The target was an OsmC family peroxiredoxin from Bacillaceae.

Target sequence: MLIASAAACYTSVLVSMIESRDLPVVDVAVDSEGLTSDDEFKIIHHPRIVLSEKATEKQIQSANRICAAADRGCTVANLLKKADVKIEVQGEIFTK

Starting minibinder sequence: DSEMVLLLLRLTARDLKKDGEHEVAKLMRKVARRGRRVLKKNGSITMTDAAVLIFNVFEDDPKAFDKAMNKFIELQHKMFN

Predicted structure:
Amino acid sequence: MLIASAAACYTSVLVSMIESRDLPVVDVAVDSEGLTSDDEFKIIHHPRIVLSEKATEKQIQSANRICAAADRGCTVANLLKKADVKIEVQGEIFTK
Amino acid sequence: DSEMVLLLLRLTARDLKKDGEHEVAKLMRKVARRGRRVLKKNGSITMTDAAVLIFNVFEDDPKAFDKAMNKFIELQHKMFN
């Protein structure tokens, strides 16, 4: 329902930011989950960015910043937050 | 609508200046100029494009990024009401 829309929006922004920085990406995947408890609704995004072994420390740091920044650039997320939905990002950066 | 996206970027810079954030506002005007160029080159500019531009200009200054992005989001909400 709304989780799929939030995940699609987050992923689109995430990929666009990765591309804008020319990061040496091997793979990108996002798994998102919705949690409901006592009138609270939370969405957690689990982005996984796999970079080339050639990735510099600066590029790895940029990938980490992108994980959080992509949520801020997601219009669906911003509307959900106005409706008191909590959104977390638990990103992981790997090298291969 | 591409012109609405560009308007949001310009209004963000204006409101940051009104808030006394003169250096952040100056950089946001740079973002707005880059946004016009994206429109000319690609034929359109989206809200995602705008967010990417803000991130690229402010990536190394998290406090300025937060100020710019918070104002952009605030104005976005006003536009949908």

Plausible as they may seem, all the structures and binding effects here were computed predictions, never measurements.

We begin with V52M in the binder, a mutation predicted to be strongly destabilizing for binding. The valine, on the binder's third helix, had rested against target S16 and M17. With methionine there, the complex could no longer be modelled with confidence, which suggested that the longer side chain had too little room. The starting sequence remained the working design.

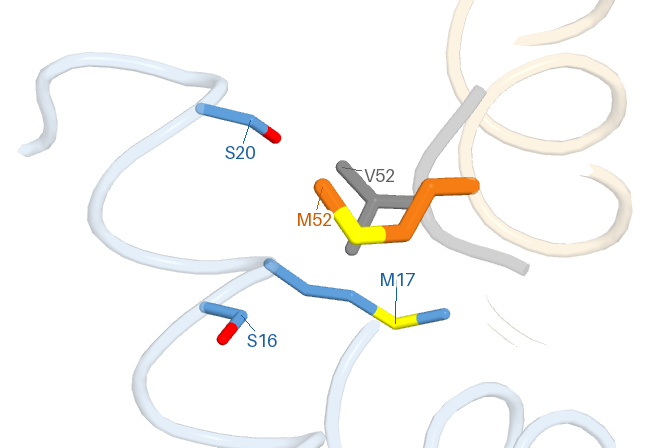
V52M beside target S16, M17 and S20, with the old side chain in gray, the new one in orange and the target's residues in blue. Dashes in these pictures mark polar contacts in a single prediction; the text goes by what most predictions agree on, which may be fewer bonds.

The next step paired K18E with I73V, and the interface was predicted to bind about as well as before. Binder position 18, on the first helix, had no lasting contact with the target with either charge. On the binder's fourth helix, the smaller valine leaned on target N78 just as isoleucine had. Neither mutation was kept.

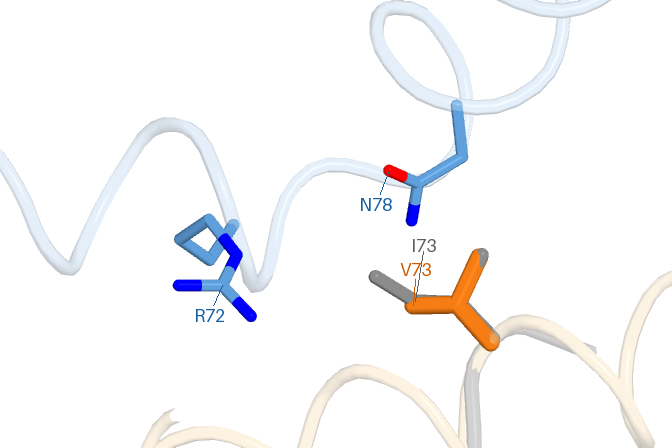
I73V near target R72 and N78.

With V52Y and E59S together, the complex was expected to be much looser than with the working design, and no reliable arrangement emerged. Tyrosine put a large ring where binder V52 had met target S16 and M17. Serine removed the charge of binder E59, a loop residue that had formed salt bridges with target R21 and R65 and a hydrogen bond to S62. Crowding at 52 would fit the methionine result, but either mutation could have contributed. Both were dropped.

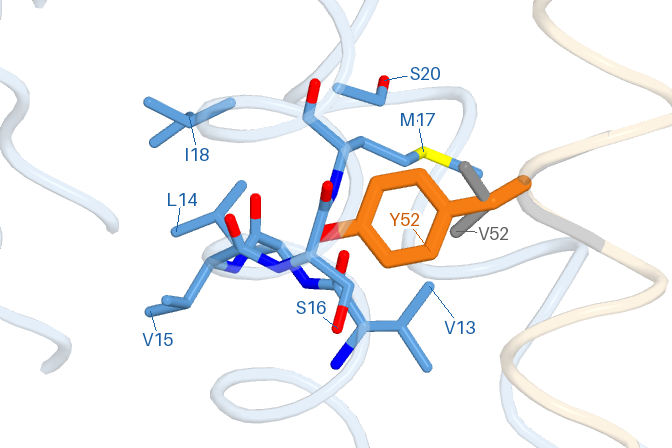
V52Y, laid onto the earlier design's pose, with target V13, L14, V15, S16, M17, I18 and S20.

Then came M28Y with T48I, a combination predicted to stabilize binding. Binder position 28, on the second helix, made no consistent target contact before or after. At position 48, on the third helix, threonine and isoleucine both sat against target V13. Trading a hydroxyl for more hydrocarbon could suit that nonpolar neighbor, although the two mutations were never separated, so neither could claim the credit. Both entered the working design.

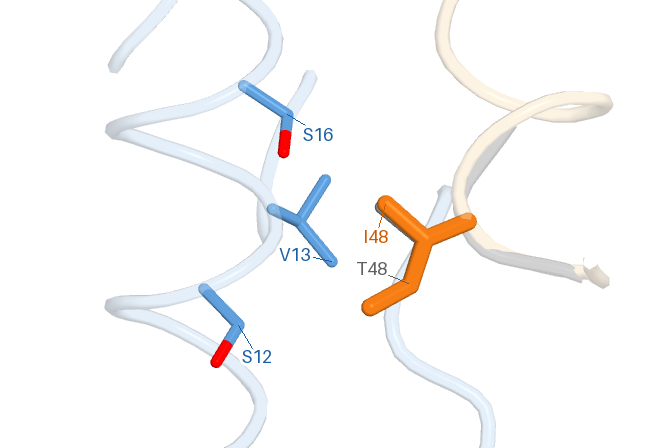
T48I with target S12, V13 and S16.

For the E59Y variant, the interface was predicted to bind better. The glutamate in the binder's loop had paired its charge with target R21 and R65. Tyrosine gave up those salt bridges, but lay against both arginines, still hydrogen bonded to target S62, and made a backbone hydrogen bond to R65. Elsewhere, binder I48 reached target S12, while binder F55 lost touch with target R65 and binder D60 lost its salt bridge to it. Arginine offers a flat face and a hydrocarbon stem as well as a charge, and covering these with a ring may have outweighed the lost ion pairs. E59Y was carried forward.

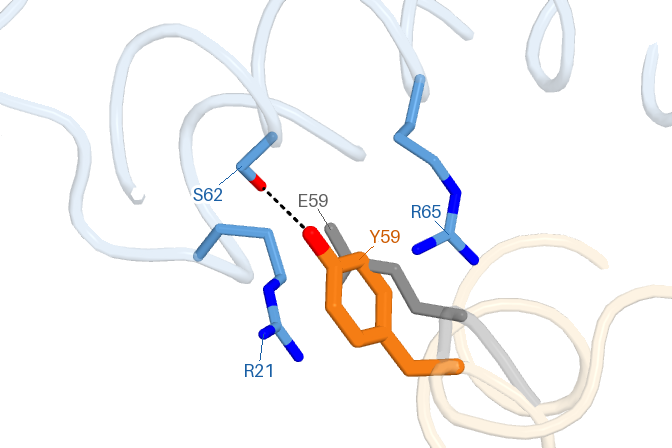
E59Y among target R21, S62 and R65.

The complex bearing M69I was likely to be about as tight as that of the working design. Methionine, on the binder's fourth helix, had rested on target R72, and isoleucine did the same. Either nonpolar shape seemed adequate beside that arginine, and the methionine stayed.

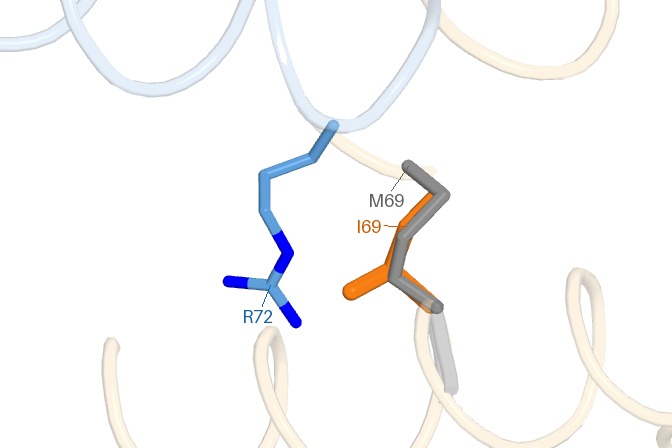
M69I beside target R72.

The mutation I48F was computed to destabilize binding. Binder I48 had touched target S12 and V13; phenylalanine kept those contacts and extended to C9. Binder H77 also gained a hydrogen bond to the backbone of target N78. So the added contacts did not bring a better prediction, perhaps because a rigid ring fitted this spot less comfortably than a branched aliphatic side chain. Isoleucine was retained.

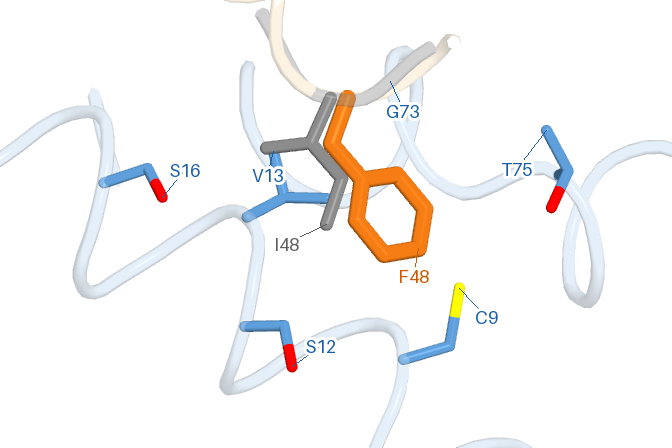
I48F with target C9, S12, V13, S16, G73 and T75.

Next door, with M47L, the interface was expected to bind essentially no differently. In the working design, binder M47 only grazed target T75. Leucine settled against it more fully, but neighboring binder I48 lost contact with target S12. The gain and the loss may have offset each other, and the mutation was set aside.

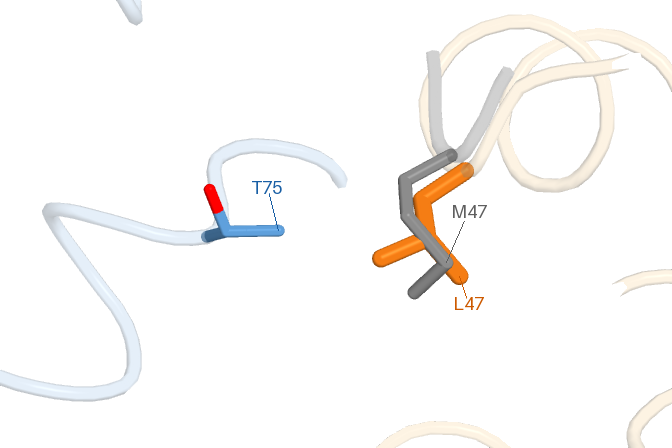
M47L next to target T75.

With L39Y, the predicted tightness of the complex was much the same as with the working design. This position lay on the binder's second helix, and neither leucine nor tyrosine engaged the target in a sustained way, so the new ring apparently had nothing to add. Leucine stayed.

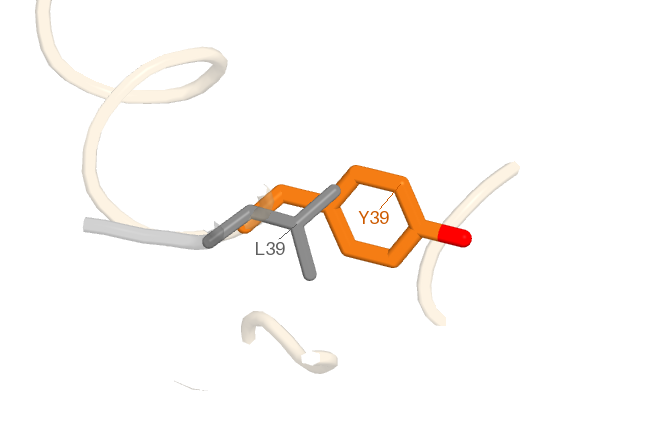
L39Y, with no target residue close enough to be drawn.

Returning to binder position 52, V52L was predicted to be strongly destabilizing for binding. Leucine met target S16 and M17, just as valine had. Binder I48 lost target S12, and binder H77 gained a hydrogen bond to the backbone of target N78, shifts that hardly explained so large a drop. But leucine, like methionine and tyrosine, is bigger than valine, so the simplest inference was a snug site with no room for even one more carbon. Valine remained.

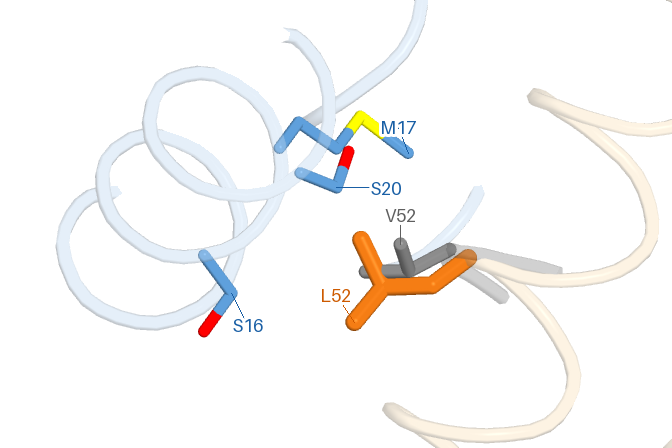
V52L against target S16, M17 and S20.

For I73S, the modelled interface bound about equally well. Binder I73 had pressed against target N78, and serine hydrogen bonded to it instead. An asparagine can take part in either kind of contact, and the exchange appeared to be an even one. The working design was unchanged.

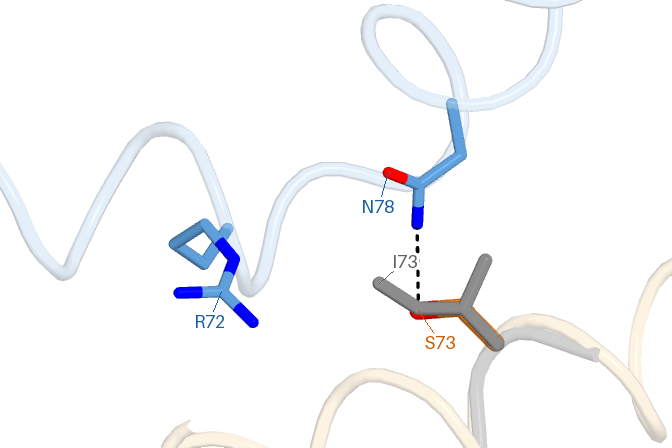
I73S near target R72 and N78.

The complex bearing D66W was predicted to be far looser than that of the working design. The aspartate, on the binder's fourth helix, had held target R72 through a salt bridge and a backbone hydrogen bond. Tryptophan merely lay against the arginine, and a new contact between binder M69 and target G73 did not make up the difference. The lost polar pairing was a likely cause, though the bulk of the ring may also have mattered. What had worked at binder position 59, an aromatic in place of an acid, did not transfer here, and aspartate stayed.

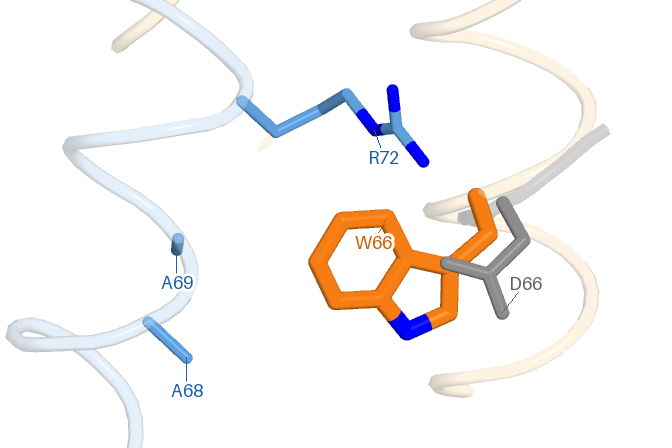
D66W with target A68, A69 and R72.

The following step, F72H in the binder, was predicted to stabilize binding. Neither phenylalanine nor histidine at this fourth-helix position held a steady contact with the target, so the contacts did not explain the gain. An indirect effect on how the helix sat was conceivable, but only a guess. F72H joined the working design.

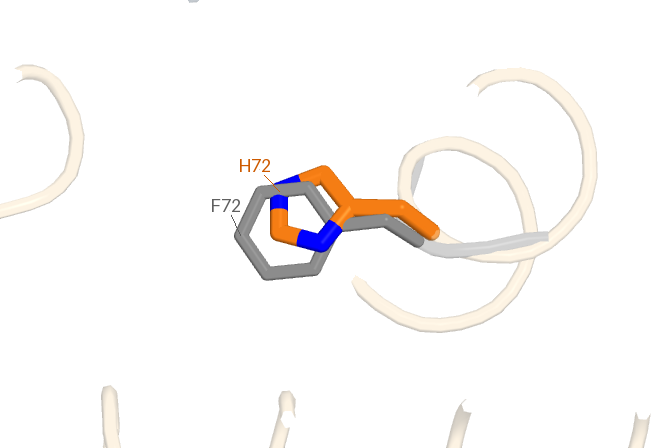
F72H, with no target residue near enough to be shown.

With I73T, the interface was expected to bind much as the working design did. Threonine, branched like isoleucine but smaller and more polar, preserved the contact between binder position 73 and target N78. The site again seemed indifferent to polarity, and the mutation was not adopted.

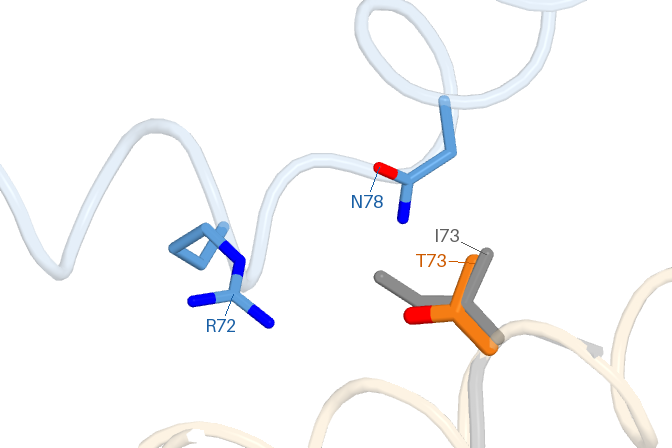
I73T beside target R72 and N78.

When N56L and Q76D were introduced together, the complex was likely to be much looser, and no trustworthy model of it was obtained. Binder N56, on the third helix, had hydrogen bonded to target S20 and R21, something a leucine side chain cannot do. Binder Q76, on the fourth helix, had only brushed target T75 and N78, and aspartate placed a negative charge there. The lost hydrogen bonds were a natural suspect, but neither mutation was tested alone. Both were discarded.

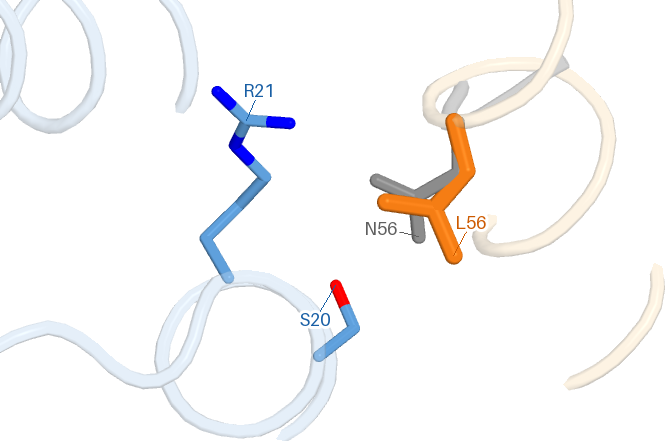
N56L with target S20 and R21.

The mutation I73A was computed to be roughly neutral for binding. Even alanine at this binder position still touched target N78, as isoleucine had. Around it, binder F65 gained contact with target R72, binder D66 gained a backbone hydrogen bond to the same arginine, and binder Q76 settled on target T75, while binder H77 let go of target N78. The bulk of isoleucine seemed dispensable, but removing it offered no predicted advantage, so it stayed.

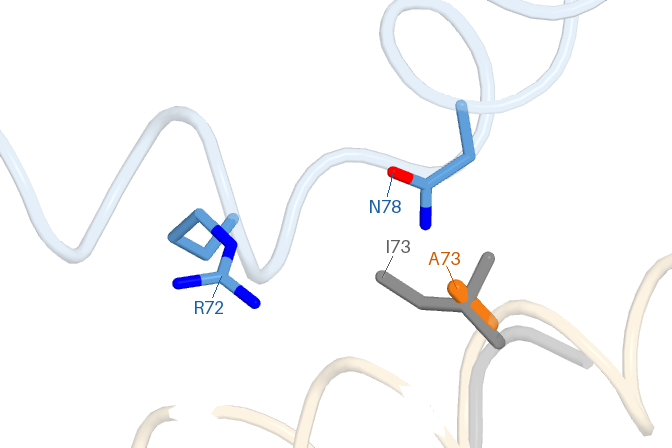
I73A near target R72 and N78.

For N81Y, the interface was predicted to bind about the same. The asparagine, at the binder's C-terminus, had skimmed target K82, whereas tyrosine rested on target L79. A ring can suit a leucine, but a contact from a presumably mobile chain end may have counted for little. The mutation was left out.

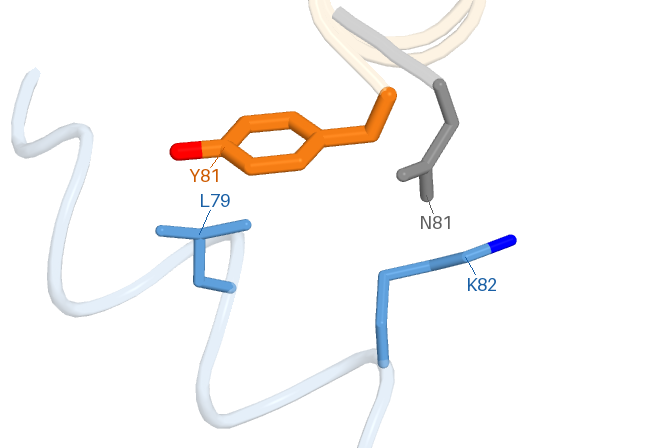
N81Y with target L79 and K82.

The best design overall therefore carried M28Y, T48I, E59Y and F72H. It was predicted to bind far better than the starting design, and its interface was modelled with confidence.

Final sequence: DSEMVLLLLRLTARDLKKDGEHEVAKLYRKVARRGRRVLKKNGSITMIDAAVLIFNVFYDDPKAFDKAMNKHIELQHKMFN

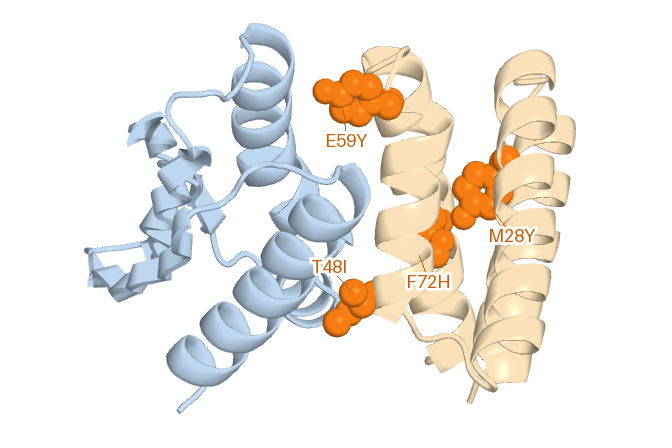
The whole final complex, with the target in pale blue, the binder in pale orange and the side chains that differ from the start as orange spheres.

So what did this target want from a binder? The predictions favored close-fitting nonpolar side chains along the binder's third helix. Valine at 52, against target S16 and M17, looked the least negotiable, since every larger replacement came with a steep predicted loss. Isoleucine at 48, against target S12 and V13, was preferred to phenylalanine, while methionine and leucine served alike at 47, beside target T75. Binder A51, on target G73, and binder F55, on target M17, R21, I66 and A69, completed this face but were never varied.

Around the target's arginines, the favored chemistry depended on the site. Target R21 and R65 suited a tyrosine at binder 59, which could cover them and hydrogen bond to target S62. Target R72 favored aspartate over tryptophan at binder 66, with a nonpolar side chain at binder 69 and a hydrogen bond from the untested binder N70 alongside. Binder N56, hydrogen bonded to target S20 and R21, also looked worth preserving, though its evidence came from a paired mutation.

Farther along the fourth helix, binder 73 tolerated a range of small polar and nonpolar residues against target N78, and the unvaried binder H77 met target N78 and K82. Off the interface, histidine was favored at binder 72 for no evident reason, and tyrosine at binder 28 was never judged alone. Above all, the predictions argued against extra bulk at binder 52, an aromatic ring at 48, and trading the acid at 66 for a large hydrophobic side chain.